Researcher: The target is a Roadblock/LAMTOR2 domain-containing protein: MKQEVEAAFAEMLDISTDIDKAVLFGPAEVLASNMAEDARATAIAQAGELIRLGEARAAEMGAQPFSQLVVETPGGYVFLAREVISDGMAILATGKKGSRVGLVLYDLRTCMRDAREATNPKTPDDQETGEV

The starting antibody Fv, with heavy (HC) and light (LC) chains each numbered sequentially, is: VH: QVQLVQSGAEVKKPGSSVKVSCKASGGTFSTSAIHWVRQAPGQGLEWMGIINPFFGATYYNQRFKGRVTITADESTSTAYMELSSLRSEDTAVYYCARDLEGAEIGSGRLVWGQGTLVTVSS VL: DIVMTQTPLSLSVTPGQPASISCRSSQSVQLSSGITLLHWYLQKPGQSPQLLIYDVSNRASGVPDRFSGSGSGTDFTLKISRVEAEDVGVYYCMQSYSAPYTFGQGTKLEIK

Structure prediction before any mutation:
């Protein structure tokens, strides 16, 4: 299960060549990353601040829920995407100069979808995560 | 360092609900997940769930079958755990805990509040 | 859920003597990076749990070197080389590899 999630993350990094560093995390754990531990902790904290601000802005616009954002700089990009469910995953990623923004966002969402499917197979059995 | 201060002991009747608070001070509340763990008298520790306040995501131990709700109020640096449909078996000390400063989520390196005794009796 | 099984559940030790506590997980708790998310907590009488050992063998800040952890696979051990009166309490192993986090049943250490 965790190995399958890490495999989905590794495939994302192989396919999406614009991505430099990323961390995939859930509410209770880091699921996969190519960052060092201290960099991961900082990235997750920064993702939290961005999500909080994004939610506030989305609420003011009547456009809830917040799900993704892009920060563009001369030196590259910061991407943030999340699942909008109670036990949702999120990815924070950095992108190189000239990143193809739409493709990166698609790749992040594909990674989260594949990771969700790995933890929740399409069999008649009960789901393993998100239970109440 | 970060201190977690919990609300005081409560006595509740079966069928009611309890909401325990956990106030964080001396650190960054918005960047730390808050865990809830309980301990029935003379028993071991039981992890109840977690909230990641910076993206609002939660994970609940299925043992509580939707009876537990964990929330956070960033403006007051306070997390809450509400347990509904109380039974006598829910008599326990309820702890909040957070990740040690500098440790990432999932590291298992926790700092604990003082605990809140909840007694459920007729 | 990952089941954590401790033995013994109770231990009575003469001061100055060693103590050893075993913990077994129902499955691997090792990340692909090699890190094993197996931890030990001590709950002294009337206190909240406090971290002793993380990632199998690393002592938390302020923990005396008479405490050591070891293990691999699914079998882990906490050792106290010379038990002191202040070591009284209940010891728990805990895994944070997969939610829900789970604890062993606890081992109560008493002074004889």
């Amino acid at each position: 299960m965790k190995q399958e999630v890490e495999a989905a993350f590794a495939e994302m990094l192989d396919i999406s060549t614009d991505i430099d560093k990323a961390v995939l995390f859930g509410p209770a754990e880091v699921l996969a990353s190519n960052m060092a531990e201290d960099a991961r902790a900082t990235a997750i904290a920064q993702a939290g601040e961005l999500i909080r601000l994004g939610e506030a802005r989305a609420a003011e616009m009547g456009a809830q829920p917040f799900s993704q954002l892009v920060v563009e700089t001369p030196g590259g990009y910061v991407f943030l995407a999340r699942e909008v469910i109670s036990d949702g995953m999120a990815i924070l990623a950095t992108g190189k100069k000239g990143s193809r923004v739409g493709l990166v966002l698609y790749d992040l969402r594909t990674c989260m979808r594949d990771a969700r499917e790995a933890t929740n197979p399409k069999t008649p059995d009960d789901q393993e995560t998100g239970e109440v | 360092q970060v201190q977690l201060v919990q609300s005081g002991a409560e006595v509740k009747k079966p069928g009611s609900s309890v909401k325990v608070s956990c106030k964080a001070s001396g650190g960054t509340f918005s960047t730390s997940a808050i865990h809830w763990v309980r301990q029935a008298p003379g028993q071991g520790l039981e992890w109840m769930g977690i909230i990641n306040p910076f993206f609002g995501a939660t994970y609940y131990n299925q043992r509580f079958k939707g009876r537990v709700t964990i929330t956070a109020d960033e403006s007051t640096s306070t997390a809450y755990m509400e347990l509904s449909s109380l039974r006598s078996e829910d008599t326990a000390v309820y702890y909040c805990a957070r990740d040690l400063e500098g440790a990432e989520i999932g590291s298992g390196r926790l700092v604990w509040g003082q605990g809140t005794l909840v007694t459920v009796s007729s | 859920d990952i089941v954590m099984t401790q033995t013994p559940l109770s231990l009575s030790v003469t001061p100055g003597q060693p103590a050893s506590i075993s913990c077994r997980s129902s499955q691997s708790v090792q990340l692909s990076s090699g890190i094993t998310l197996l931890h030990w907590y001590l709950q002294k009488p009337g206190q909240s749990p406090q971290l002793l050992i993380y990632d199998v063998s690393n002592r938390a800040s302020g923990v005396p070197d008479r405490f050591s952890g070891s293990g691999s696979g699914t079998d882990f051990t906490l050792k106290i080389s010379r038990v002191e009166a202040e070591d009284v309490g209940v010891y728990y192993c805990m895994q944070s590899y997969s939610a829900p986090y789970t604890f062993g049943q606890g081992t109560k250490l008493e002074i004889k």

Modeller: None of these binders has been made or tested, so all structures and binding effects are predictions.

Researcher: Would HC E104I with HC G106S hurt how this binder sticks to the target?

Modeller: Yes, the pair is predicted to hurt badly. HC Glu104 forms a salt bridge with target Arg40 and rests against target Val30 and Ala41, while HC Gly106 grazes target Ala28 and Glu29. Isoleucine cannot make that bridge, but the variant has no reliable pose, and this step cannot separate the two substitutions.

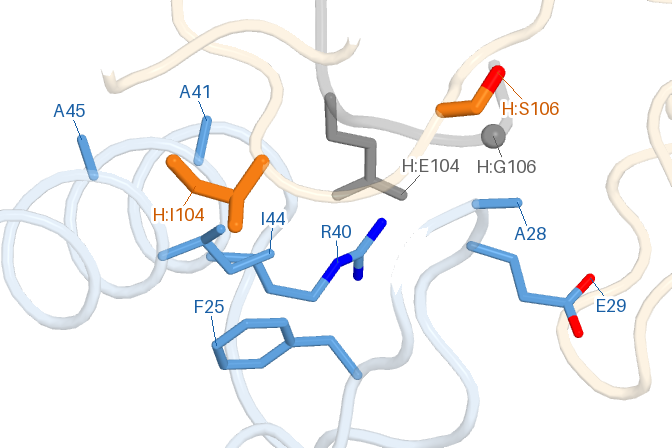
HC E104I and G106S overlaid on the earlier pose near target Ala28, Glu29 and Arg40, with old side chains gray, new ones orange and target residues blue. Only one of the repeated predictions is pictured each time, with dashes for its possible hydrogen bonds; the text goes by what most predictions agree on, which may be fewer bonds.

Researcher: Up, down or flat: how does HC G106S alone affect binding?

Modeller: Sharply down, in the prediction, with no trustworthy pose. Glycine may fit beside target Ala28 and Glu29 because it needs so little room, or because it allows a loop shape that serine disfavors. The starting design remains the current lead.

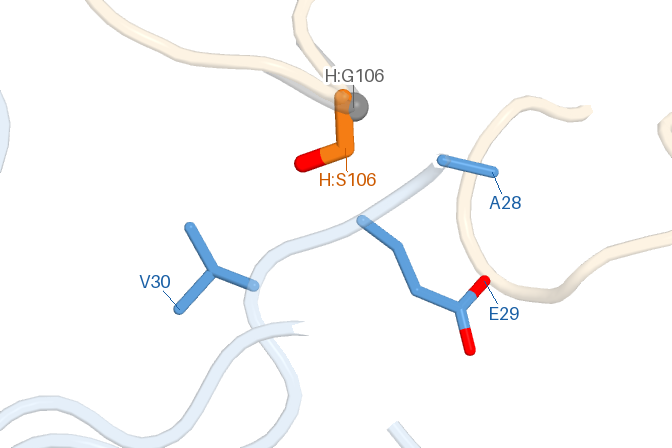
HC G106S beside target Ala28, Glu29 and Val30.

Researcher: Suppose HC S30T and HC E104D are present. Is this a poorer binder?

Modeller: Yes, it is expected to be poorer. HC Ser30 only brushes target Arg52, whereas HC Glu104 pairs with target Arg40. Aspartate keeps the charge but is one carbon shorter, so it may reach less well. That is tentative, since two residues change and the new pose is uncertain.

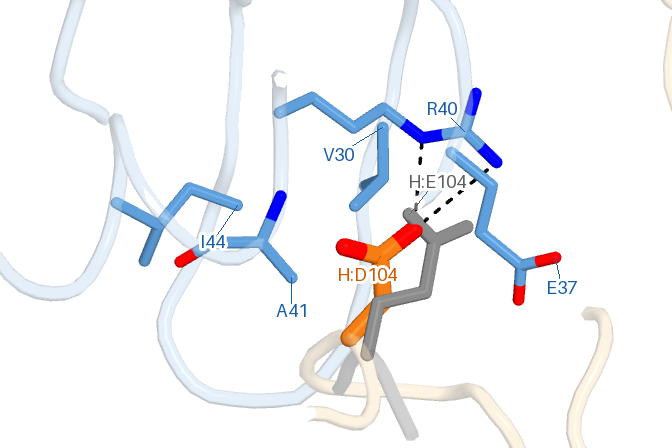
HC E104D near target Glu37, Arg40 and Ala41.

Researcher: Does HC P53L with LC S33D tend to improve or spoil binding?

Modeller: It improves predicted binding greatly. Neither original residue holds a steady contact with the target. LC Asp33 now forms a salt bridge with target Arg40, and HC Leu53 just reaches target Arg52. The charge pair is a plausible source of the gain, though removing proline may also relax CDR-H2. Both substitutions enter the current lead.

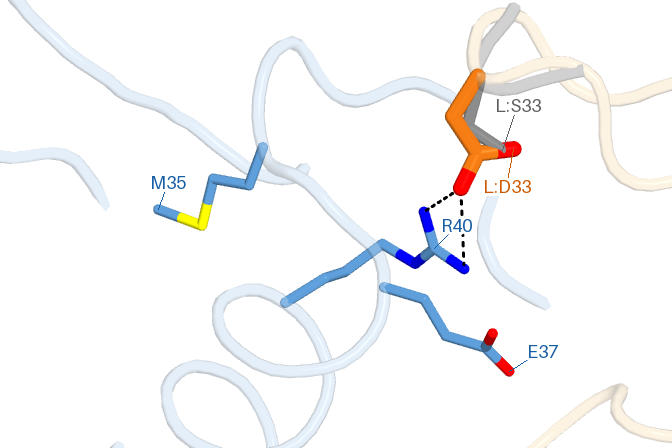
LC S33D near target Met35, Glu37 and Arg40, with the old binder overlaid on the new pose.

Researcher: Classify the effect of HC F55Y with HC A57I on affinity: enhancing, neutral or detrimental?

Modeller: Strongly detrimental, as modelled. HC Phe55 lies against target Phe25, Gly26, Pro27 and Ile51. Tyrosine keeps these contacts and adds hydrogen bonds to the backbone of target Gly88, Met89 and Ala90, while HC Ile57 extends to target Ser86. However, HC Thr58 loses its backbone hydrogen bond with that serine. Accommodating the hydroxyl or the branched isoleucine may shift the loop, at a cost the added contacts do not repay.

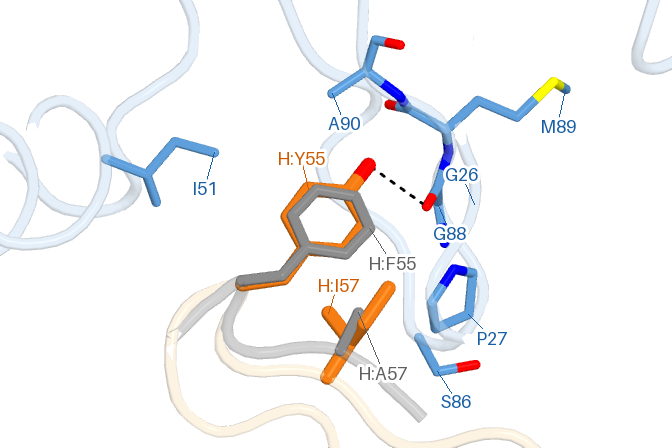
HC F55Y and A57I among target Pro27, Ile51, Ser86 and Gly88 to Ala90.

Researcher: Would HC T58N hurt binding?

Modeller: No, it is predicted to have no real effect. HC Asn58 bonds to target Ser86 just as threonine does, backbone to backbone, which probably explains why this side chain swap matters little. The current lead keeps threonine.

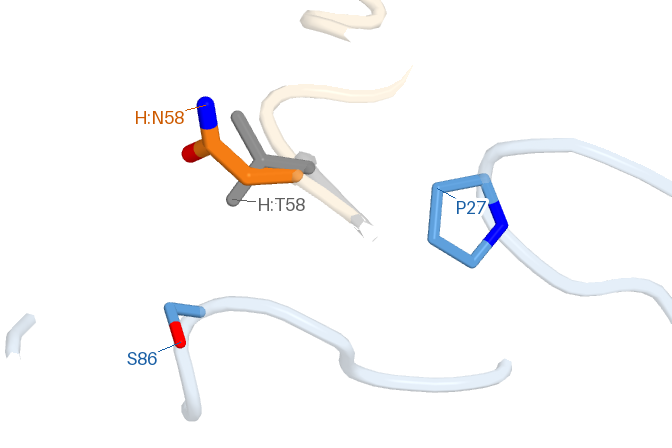
HC T58N beside target Pro27 and Ser86.

Researcher: Up, down or flat for LC Y97K with LC S98M?

Modeller: Predicted binding goes down. LC Tyr97 leans on target Lys2 and makes a backbone hydrogen bond to it. Lysine loses both interactions, perhaps through repulsion between the positive charges, and both new residues merely skim target Glu29. HC Glu104 also slips off target Ala41.

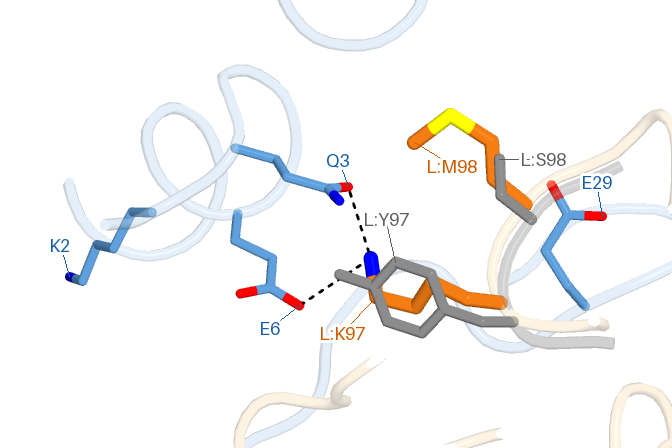
LC Y97K and S98M near target Lys2, Glu6 and Glu29.

Researcher: Suppose HC A57R and LC I35K are present. Does the binder become poorer?

Modeller: No, it is predicted to become better. HC Ala57 contacts only target Pro27. Arginine also stretches along target Val84 to Asp87 and hydrogen-bonds to the backbone of target Glu83 and Ile85, despite the like charge of target Arg82 nearby. LC Lys35 keeps isoleucine's contact with target Glu37 and adds a salt bridge.

Nearby, HC Phe54 trades target Ile44 for Glu49 and Arg52, and HC Phe55 leaves target Ile51. Either substitution could drive the gain, and both join the current lead.

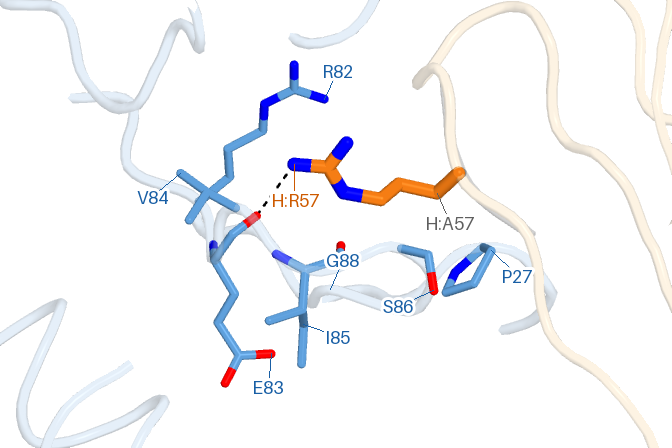
HC A57R alongside target Pro27 and Arg82 to Ser86.

Researcher: Does HC S30Y with LC K35N tend to improve or spoil binding?

Modeller: It is expected to spoil it. The short, neutral LC Asn35 gives up the salt bridge and hardly reaches target Glu37. HC Tyr30 rests on target Arg52, but that arginine loses its backbone hydrogen bonds with HC residues 30 and 53 and its contact with HC Phe54. Either site could account for the decline.

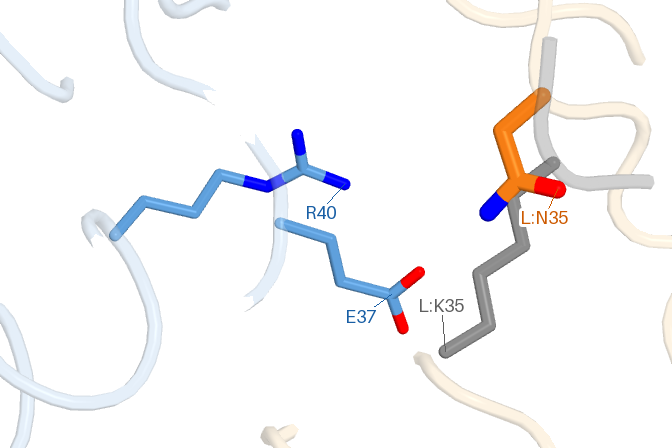
LC K35N near target Glu37 and Arg40.

Researcher: Is LC Y101A enhancing, neutral or detrimental?

Modeller: Severely detrimental to computed affinity. LC Tyr101 sits against target Ala28 and hydrogen-bonds to its backbone. Alanine has neither the ring nor the hydroxyl, and the variant cannot be placed with confidence, suggesting that this tyrosine anchors the interface.

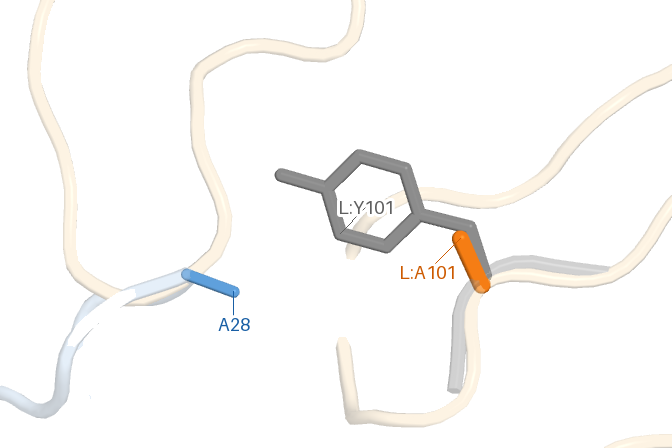
LC Y101A overlaid on the earlier pose beside target Ala28.

Researcher: Would HC Y59F with HC G106H hurt binding?

Modeller: Yes, a large loss is predicted. HC Tyr59 presses on target Pro27, whereas phenylalanine only grazes target Pro27 and Asp87. HC His106 meets target Val30 in place of glycine's light contact with target Ala28 and Glu29. Since serine also fares badly there, losing glycine is the likelier cause, though HC Y59F may contribute.

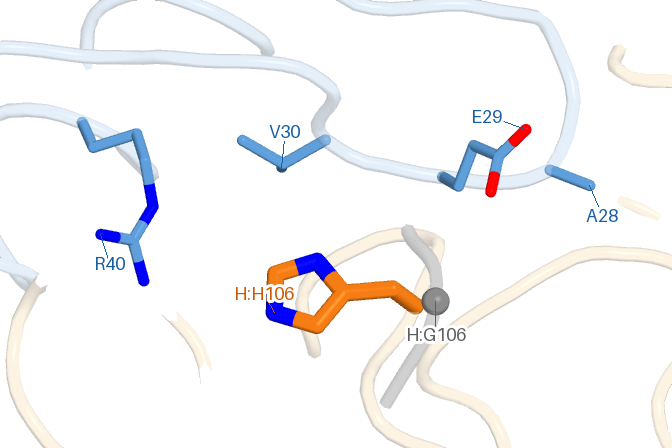
HC G106H near target Ala28, Glu29, Val30 and Arg40.

Researcher: Up, down or flat for HC F54L with LC Y97L?

Modeller: Flat, as modelled. HC Phe54 covers target Ala45, Gly48, Glu49 and Arg52, of which leucine retains only Gly48. LC Leu97 stays against target Lys2 without the hydrogen bond, and LC Leu31 gains contact with target Val30. The contacts do not fully explain why the losses cost so little. Neither substitution is kept.

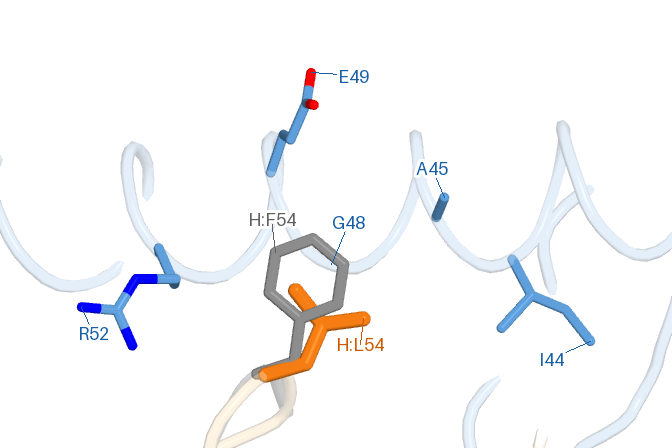
HC F54L facing target Ala45, Gly48, Glu49 and Arg52.

Researcher: Suppose HC G56L is present. Is the binder poorer?

Modeller: No, the prediction is a better one. HC Gly56 has no stable target contact, while leucine lies against target Arg52 and Glu55, and HC Phe55 regains target Ile51. Charged residues have nonpolar stems, which probably give leucine a useful surface on this helix. It joins the current lead.

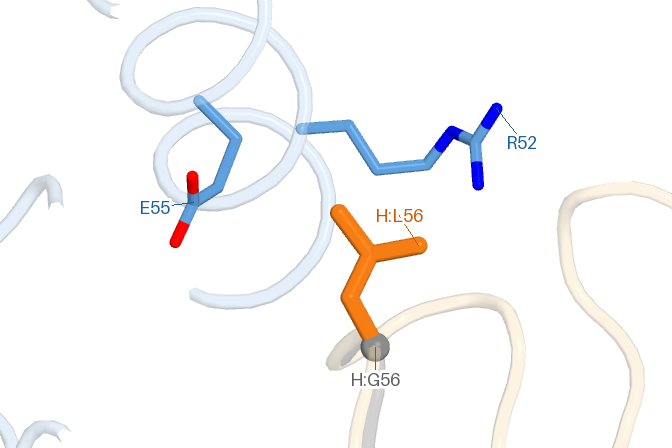
HC G56L beside target Arg52 and Glu55.

Researcher: Does HC N52F with HC E104Y improve or spoil binding?

Modeller: It spoils predicted binding severely. HC Asn52 nestles against target Pro27 and hydrogen-bonds to its backbone, which a phenylalanine side chain cannot do. HC Tyr104 lacks the charge that pairs with target Arg40. Both replacements also add bulk, but without a dependable pose the cause stays open.

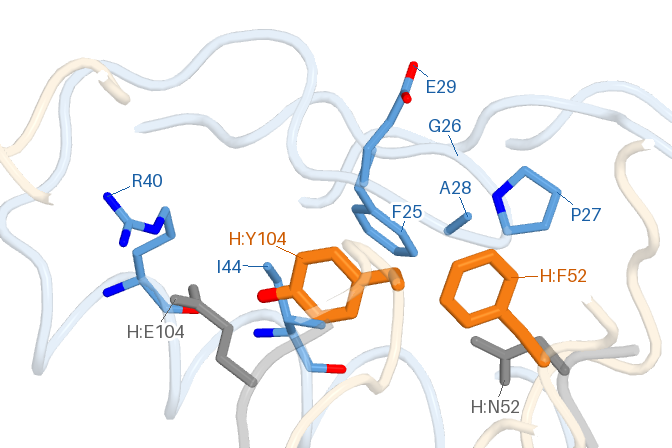
HC N52F and E104Y overlaid on the earlier pose near target Pro27, Arg40 and Ile44.

Researcher: Classify HC T58N with LC Y97G: enhancing, neutral or detrimental?

Modeller: Detrimental, by prediction. Both positions keep their backbone hydrogen bonds, but LC Gly97 has no side chain to lay against target Lys2. HC Ile50 and Tyr59 also come off target Pro27, and HC Glu104 off target Ala41. HC T58N alone is neutral in an earlier design, so the missing LC side chain is the likelier cause.

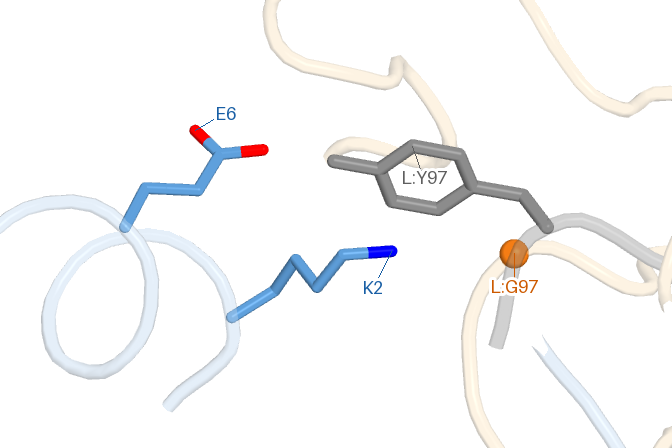
LC Y97G near target Lys2 and Glu6.

Researcher: Would HC T58A with LC A99Q hurt binding?

Modeller: Yes, it is predicted to hurt greatly. HC Thr58 and LC Ala99 make backbone hydrogen bonds with target Ser86 and Glu29, respectively. The replacements could in principle keep these, yet no convincing pose emerges. Glutamine might crowd the target, or alanine loosen CDR-H2, but the contacts do not settle it.

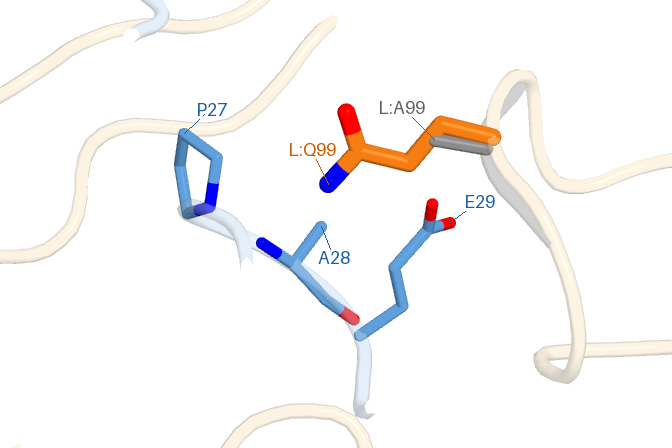
LC A99Q overlaid on the earlier pose near target Pro27, Ala28 and Glu29.

Researcher: Up, down or flat for LC S98A?

Modeller: Predicted binding is flat. LC Ser98 only brushes target Lys2 and Glu29, and alanine still brushes the latter, so the hydroxyl seems to contribute little. The current lead keeps serine.

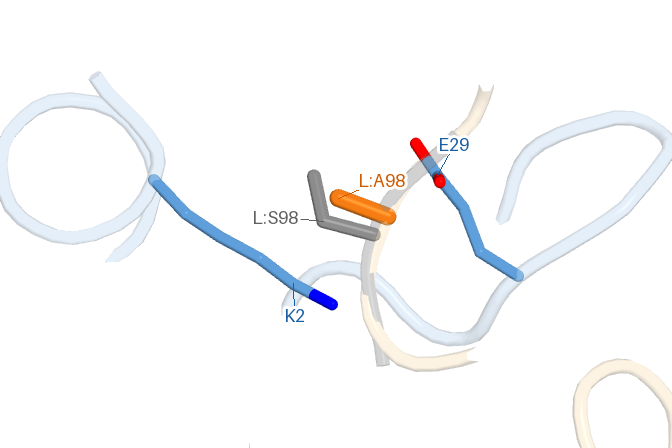
LC S98A near target Lys2 and Glu29.

Researcher: Which design is best overall?

Modeller: The one carrying HC P53L, G56L and A57R with LC S33D and I35K. It has a confidently modelled interface and is predicted to bind far better than the starting design.

Its sequence is: VH: QVQLVQSGAEVKKPGSSVKVSCKASGGTFSTSAIHWVRQAPGQGLEWMGIINLFFLRTYYNQRFKGRVTITADESTSTAYMELSSLRSEDTAVYYCARDLEGAEIGSGRLVWGQGTLVTVSS VL: DIVMTQTPLSLSVTPGQPASISCRSSQSVQLSDGKTLLHWYLQKPGQSPQLLIYDVSNRASGVPDRFSGSGSGTDFTLKISRVEAEDVGVYYCMQSYSAPYTFGQGTKLEIK

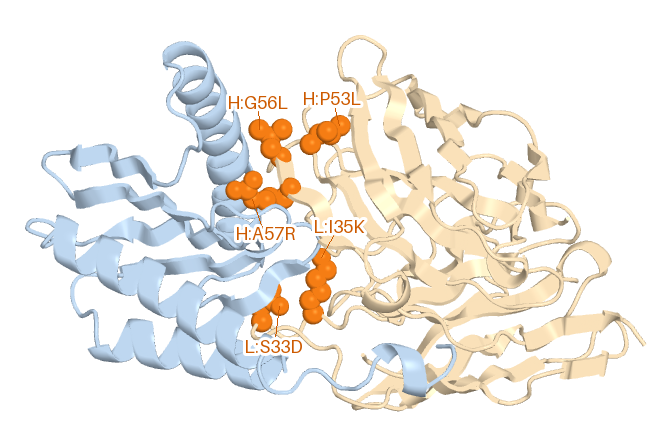
The final complex, with the target pale blue, the binder pale orange and side chains that differ from the start as orange spheres.

Researcher: What does this target want from a binder?

Modeller: The predictions favor a close fit around the target loop at Pro27 and Ala28, with LC Tyr101, HC Asn52 and HC Gly106 hydrogen-bonding to its backbone. Single substitutions support the tyrosine and the glycine most directly. They also support leucine over glycine at HC 56, which extends the hydrophobic contact that HC Phe54 and Phe55 make with the target helix.

Paired substitutions point to matched charges: HC Glu104 and LC Asp33 for target Arg40, and LC Lys35 for target Glu37. The favored designs also carry HC Leu53 beside target Arg52, and a long hydrogen-bond donor, HC Arg57, next to the backbone link between HC 58 and target Ser86. LC 97 appears to need a side chain that can lie against target Lys2, such as tyrosine or leucine.

The predictions argue against adding a side chain at HC 106 or trimming LC Tyr101 and, less directly, against disturbing the salt bridges or enlarging HC 52, HC 55 or LC 99. Extra contacts are a poor guide when they come with the loss of an existing backbone hydrogen bond.